Interviewer: The target is the polar-differentiation response regulator DivK from Cytophagales: MSQEKINRVMLVDDDEIHSNLCYELILRAGIANTVTIFNDAEEALAYLRTGVQNPVELPDLIFLDINMPFMDGWDFLDAYEEFRPQLKKEIMLILLTSSVYKNDIEKAKQYKAVSEYIKTPISIDKLVETRNEYFKHLKTV

The starting binder is this nanobody: QVQLQESGGGLVQAGGSLRLSCAASGSTVSINIMTWYRQAPGKQREWVATMFKAGRTMYASSVEGRFTLSRDNAKNTVYLQMNSLKPEDTAVYYCNLLKGFREYWGQGTQVTVSS

The two are predicted to dock like this:
């Protein structure tokens, strides 16, 4: 019970090296039953949109690297916000970032989809905290 | 400038078949995500099927087993083969291309399935 795992975790990050390191940390932290990496954020977006009609395969938690080198994480969020209200499953979305610039933090707050903003590199302790916050959120819903 | 042109719609009896085409210009179908949506009168637009960049396909449960996506890269065209059509499939069908997190839409093609 105290070691409950999040069933489906999605990691969106177009840097293969960074995403593989994050994937290994998530596994090592023991917080998830399955972890799926999308190195193509457009495919992640399209996959999530299918969940309007097919919610069973939707993730429970998304880690989104906002500072992806090839794709704009803010553009991903803009597009996601358009259909997110139609999803029949509540999804926790966590922004990962290499910076804590005040403007980025204030921008992140404007997105209803965003639950939390975490500076990289992410630690195992922070991942465990994230799991705990996820289950705490479920109890208050 | 991305442009999409749907074709192949029409009137068909229940149990019949149609093949819709979506010809693209200004972007390449094989490196982008191509989606079919449909909208019946008075209803919200609904997702029908998606072809991902590597050619993997996904279908809405209401059409799975009856509809099939394919593409012809030489013609820069995506197809939706619709078999065993039902009156509930009556709608305007729209082709969609996702590029740079922006969606581009065709004008739509009418499919009418009579009982």
């Amino acid at each position: 019970m105290s070691q409950e795992k999040i069933n489906r975790v999605m990691l969106v990050d177009d840097d293969e090296i960074h995403s593989n390191l994050c994937y290994e940390l998530i596994l090592r932290a023991g917080i998830a039953n399955t972890v799926t990496i999308f190195n193509d954020a457009e495919e992640a977006l399209a996959y999530l949109r299918t969940g309007v009609q097919n919610p069973v395969e939707l993730p429970d938690l998304i880690f989104l690297d906002i500072n992806m080198p090839f794709m704009d994480g803010w553009d991903f969020l803009d597009a996601y916000e358009e259909f997110r209200p139609q999803l029949k499953k509540e999804i926790m979305l966590i922004l990962l970032t290499s910076s804590v610039y005040k403007n980025d933090i204030e921008k992140a707050k404007q997105y209803k989809a965003v639950s939390e903003y975490i500076k990289t590199p992410i630690s195992i302790d922070k991942l465990v905290e994230t799991r705990n916050e996820y289950f705490k959120h479920l109890k208050t819903v | 400038q991305v442009q999409l042109q749907e074709s192949g719609g029409g009137l068909v009896q229940a149990g019949g078949s149609l093949r819709l085409s979506c010809a693209a210009s200004g972007s390449t179908v094989s490196i982008n995500i191509m989606t079919w949506y449909r909208q019946a009168p008075g209803k919200q637009r609904e997702w029908v099927a998606t072809m991902f960049k590597a050619g993997r396909t996904m279908y809405a449960s209401s059409v799975e087993g009856r509809f099939t996506l394919s593409r012809d890269n030489a013609k820069n065209t995506v197809y939706l083969q619709m078999n065993s059509l039902k009156p509930e499939d009556t709608a305007v069908y729209y082709c969609n291309l996702l590029k740079g997190f922006r969606e581009y839409w065709g004008q739509g093609t009418q499919v009418t399935v009579s009982s």

With each chain numbered sequentially, where do they meet?

Designer: On a mostly helical surface of the target. In the binder, CDR1's I33 and CDR2's F52, K53 and M58 cover a patch running from target D40 to T50. CDR3 lies against target E42 and reaches L45, R49, M71, D75 and F76, while framework Y37 and W47 meet R49, T50 and Q53. All structures and changes in binding here are computed, not measured.

Interviewer: If I33V/F52Y were built, would it be expected to bind better than the start?

Designer: Most likely, yes, so it becomes the parent sequence, the design to beat. V33 keeps target E43 and A46 but leaves E42. Y52 keeps E43 but leaves A46 and Y47, and binder E103 now packs against target R49. These contacts don't explain the gain, and neither swap can be credited alone.

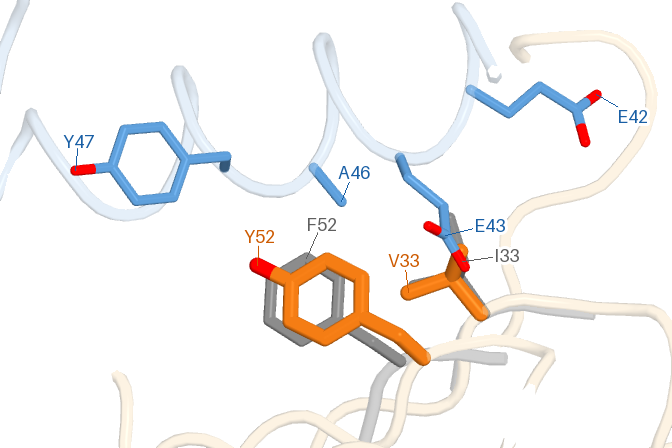
I33V/F52Y beside target E42, E43, A46 and Y47, with old side chains gray, new ones orange and target residues blue. Each close-up shows one of several predicted models, with close polar atoms joined by dashes; only those that persist from model to model count as bonds in the text.

Interviewer: Is F101N likely to harm binding?

Designer: Yes, likely very harmful. The F101 ring nestles among target A41, E42, L45, M71, D75 and F76. With asparagine, no reliable binding arrangement emerges, presumably because a small polar side chain cannot fill that partly hydrophobic pocket.

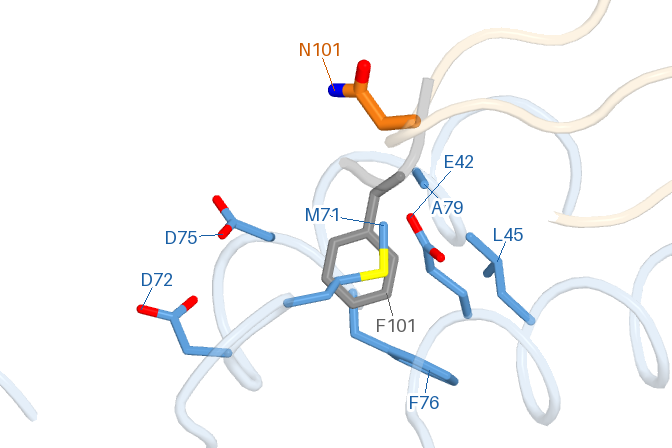
F101N with target E42, L45, M71, D75 and F76.

Interviewer: Does Y52I/E103W strengthen the binder's modelled hold?

Designer: No, predicted binding gets much weaker. I52 still touches target E43, and W103 rests on R49 without glutamate's salt bridge. Binder K53 also loses its packing on D40 and its salt bridges to D40 and E42. That may matter, but either swap could be responsible.

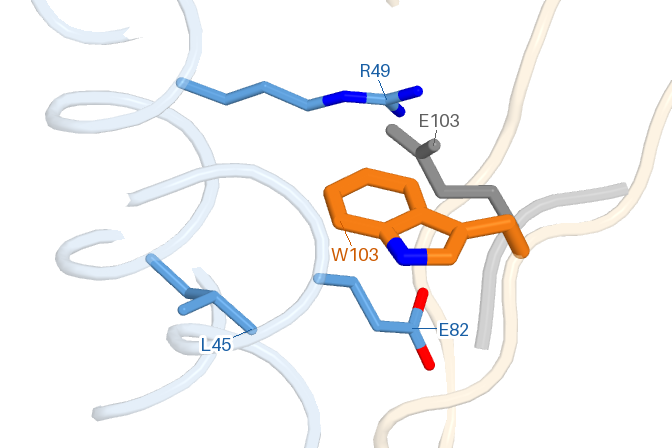
E103W near target L45, R49 and E82.

Interviewer: Is E103Q worth pursuing?

Designer: Yes, it is predicted to bind better and joins the parent sequence. Glutamine keeps the packing against target R49 while giving up the salt bridge. Perhaps shedding a negative charge helps against this largely acidic site, though the contacts alone don't show why.

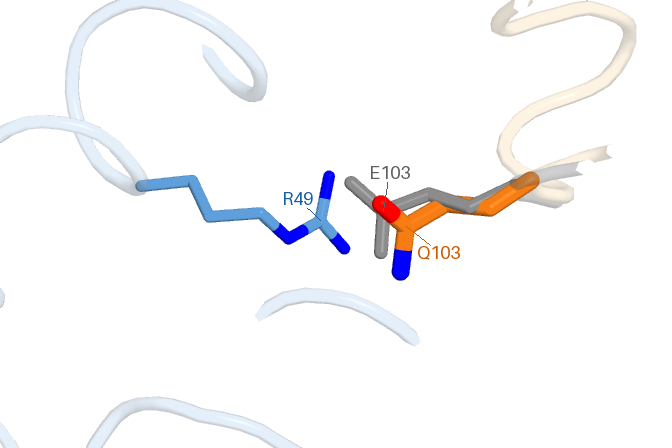
E103Q beside target R49.

Interviewer: Would L98E/F101G beat the parent sequence?

Designer: Probably not; it would fall far short, with no dependable placement on the target. In the parent sequence, L98 lies against target E42 and L45. Glutamate there could repel E42, while glycine removes the F101 ring entirely. Either could account for the loss.

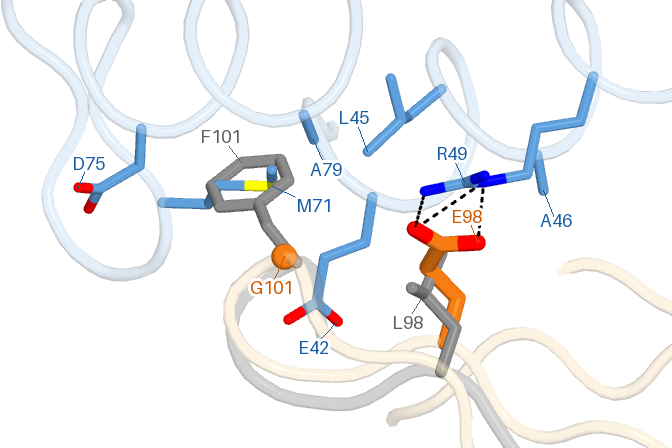
L98E/F101G with target E42, L45, R49 and M71.

Interviewer: Should we expect K53R to hurt binding?

Designer: Yes, severely. K53 packs against target D40 and E43, forms salt bridges with D40 and E42, and makes a backbone hydrogen bond with E43. Arginine keeps all this except the D40 packing. Charge alone seems insufficient, and lysine's slimmer tip may fit better.

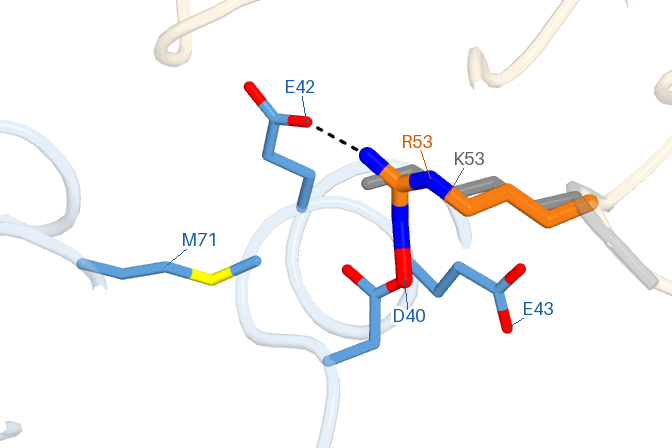
K53R among target D40, E42 and E43.

Interviewer: Does K53S tighten predicted binding?

Designer: No, the modelled hold is far weaker. Serine keeps the backbone bond and adds a hydrogen bond to target E43, while binder N32 gains one to E42. These apparently cannot replace lysine's packing and salt bridges.

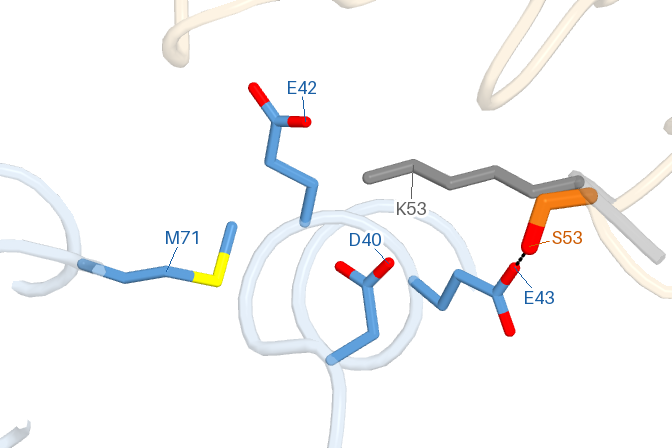
K53S with target D40, E42 and E43.

Interviewer: Is G100H/F101Y a variant to pursue?

Designer: No, it is expected to bind worse. The backbone hydrogen bonds from these positions to target E42 survive, and tyrosine keeps most of phenylalanine's contacts but loses M71. Its hydroxyl may suit the pocket poorly, though the histidine could also contribute.

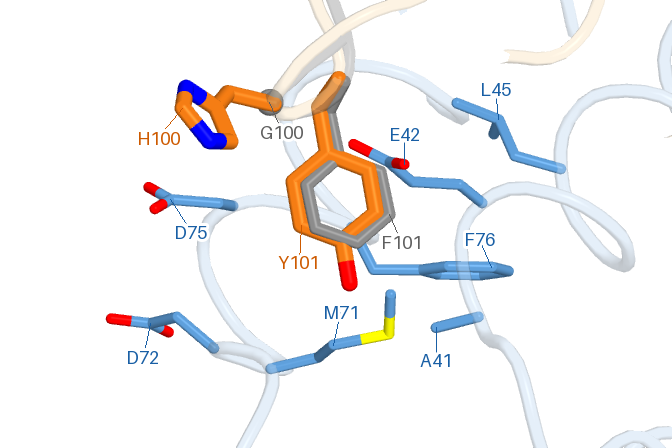
G100H/F101Y near target E42, L45, M71 and F76.

Interviewer: If K53H were made, would it outdo the parent sequence?

Designer: Probably not; it should trail badly. Only the backbone bond to target E43 remains. Histidine is shorter and mostly uncharged, which would explain the missing salt bridges to D40 and E42.

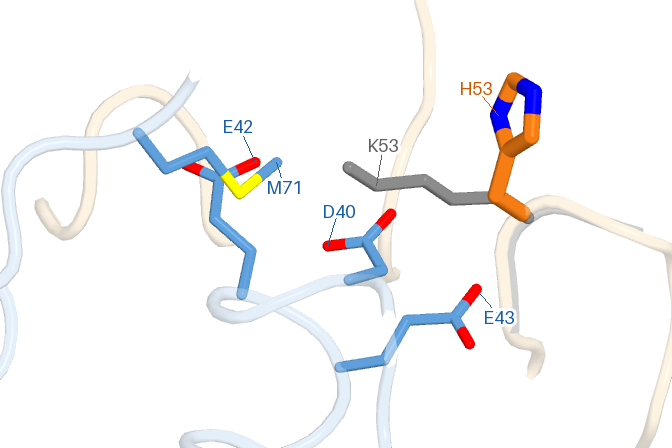
K53H beside target D40, E42 and E43.

Interviewer: Is K53N/G100E likely to be harmful?

Designer: Yes, likely very harmful. Each position keeps its backbone bond, but lysine's packing and salt bridges vanish. Binder N32 gains a hydrogen bond to target E42, and binder Q103 leaves R49. Losing a positive charge and adding a negative one plausibly both work against this acidic patch.

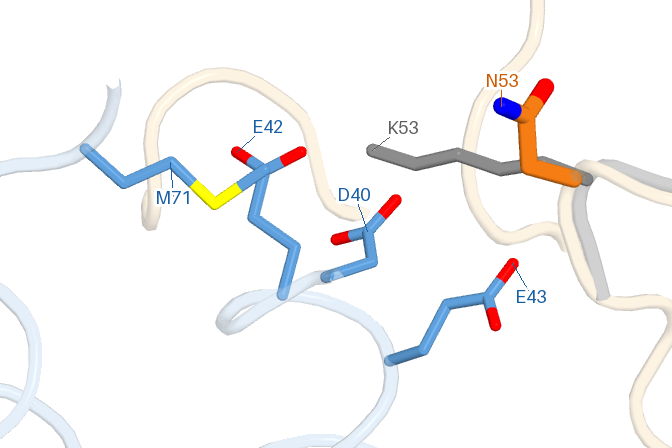
K53N near target D40, E42 and E43.

Interviewer: Does Y52G/K99G strengthen the computed grip?

Designer: No, it is predicted to weaken greatly, and the complex has no trustworthy arrangement. The swaps remove Y52's ring from target E43 and a lysine that only grazes E42. Glycines may also loosen the loops, but the causes can't be separated.

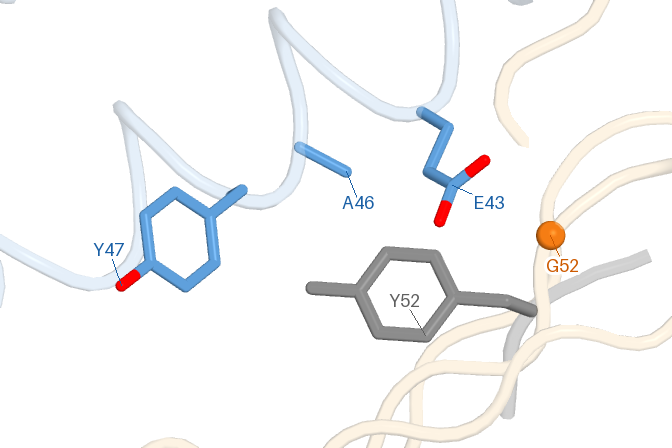
Y52G with target E43, A46 and Y47.

Interviewer: Is G100R worth taking forward?

Designer: Not for binding, which is computed to be about unchanged, so the parent sequence stays. Arginine keeps glycine's backbone hydrogen bond to target E42 and adds no contact. The main chain seems to do the work here.

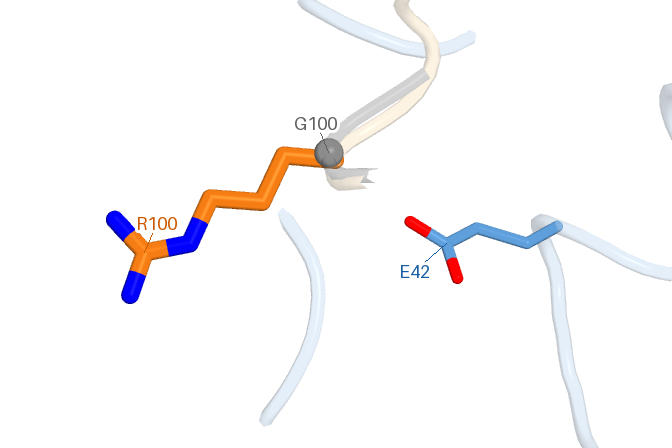
G100R beside target E42.

Interviewer: Would L98W/K99T be predicted to bind better than the parent sequence?

Designer: Probably not; it is expected to do far worse, and no convincing complex emerges. Tryptophan may be too bulky for leucine's place against target E42 and L45, but losing K99's charge near E42 could matter too.

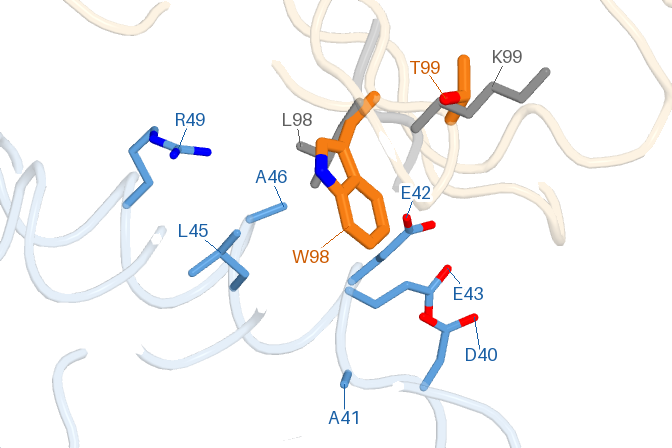
L98W/K99T laid onto the parent sequence's pose, near target E42, L45, A46 and R49.

Interviewer: Is K53N by itself likely to damage binding?

Designer: Yes, likely by a wide margin. The backbone bond to target E43 stays and binder N32 again bonds to E42, but lysine's packing and salt bridges are gone. This swap is therefore enough for a large predicted loss without G100E.

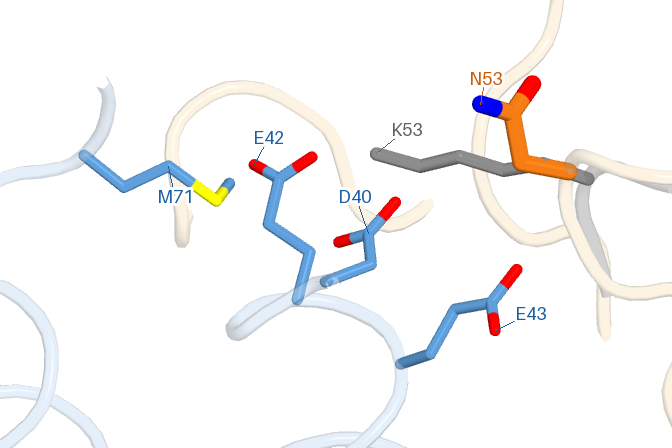
K53N with target D40, E42 and E43.

Interviewer: Does Y52W/K53R improve the modelled hold?

Designer: No, expected binding drops sharply, with no reliable placement. Larger side chains replace Y52 against target E43 and K53 against D40, E42 and E43. Since K53R alone fares badly, tryptophan's own effect is unclear.

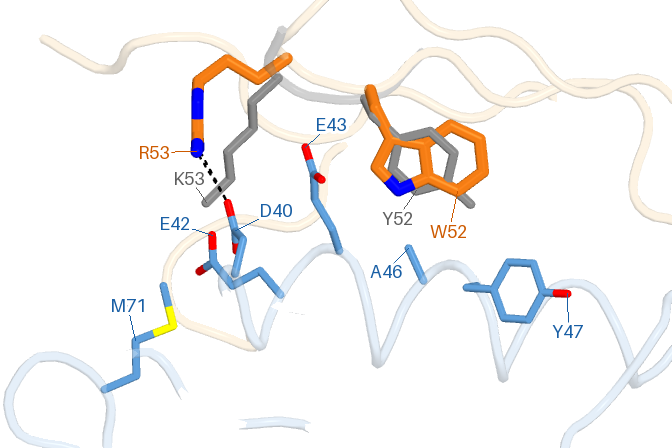
Y52W/K53R near target D40, E42, E43 and Y47.

Interviewer: Is R56V/L98Q worth pursuing?

Designer: No, its predicted binding is worse. Binder position 56 has no lasting target contact either way. Q98 trades leucine's packing on E42 and L45 for packing on A46 and hydrogen bonds to R49 and the E42 backbone. Meanwhile, binder F101 loses its backbone bond to E42. That rearrangement may be the cost, though R56V could contribute.

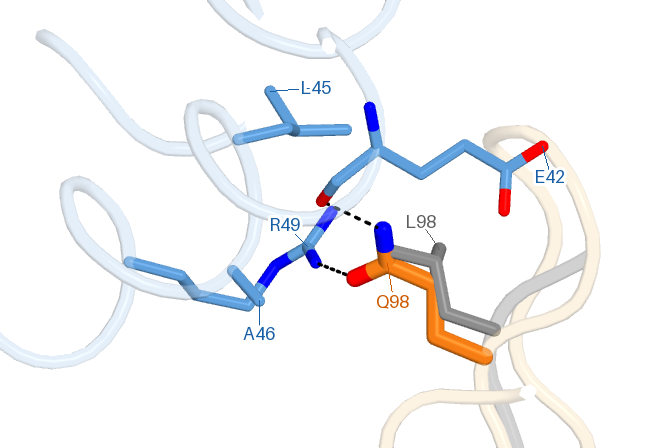
L98Q among target E42, L45, A46 and R49.

Interviewer: Which design comes out best overall?

Designer: I33V/F52Y/E103Q, which has a confidently modelled interface and is predicted to bind far better than the start: QVQLQESGGGLVQAGGSLRLSCAASGSTVSINVMTWYRQAPGKQREWVATMYKAGRTMYASSVEGRFTLSRDNAKNTVYLQMNSLKPEDTAVYYCNLLKGFRQYWGQGTQVTVSS

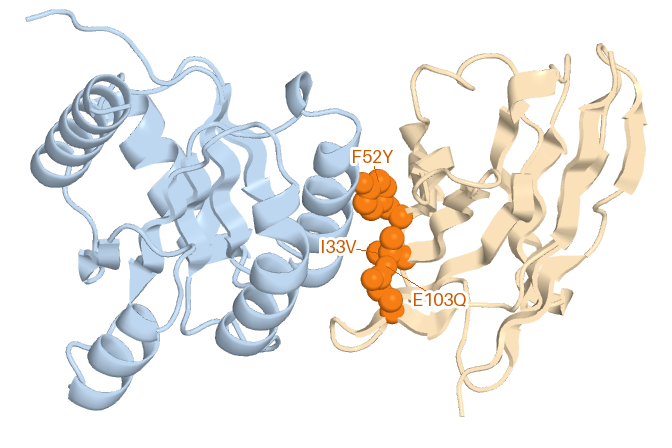
The final complex, with the target pale blue, the binder pale orange and side chains that differ from the start as orange spheres.

Interviewer: What does this target want from a binder?

Designer: The predictions favor lysine at binder position 53, against acidic D40, E42 and E43, and phenylalanine at 101, in the pocket around L45, M71 and F76. They favor neutral glutamine over glutamate at 103, beside R49. V33 and Y52 work as a pair against E43, and leucine looks safest at 98, although it is only ever swapped in combination.

Position 100 contributes a backbone bond to E42 and tolerates arginine, while the unchanged W47 and M58 cover target T50, Q53 and Y47. The predictions argue against replacing K53, even with arginine, against small side chains at 101, and against counting on new hydrogen bonds to make up for lost packing.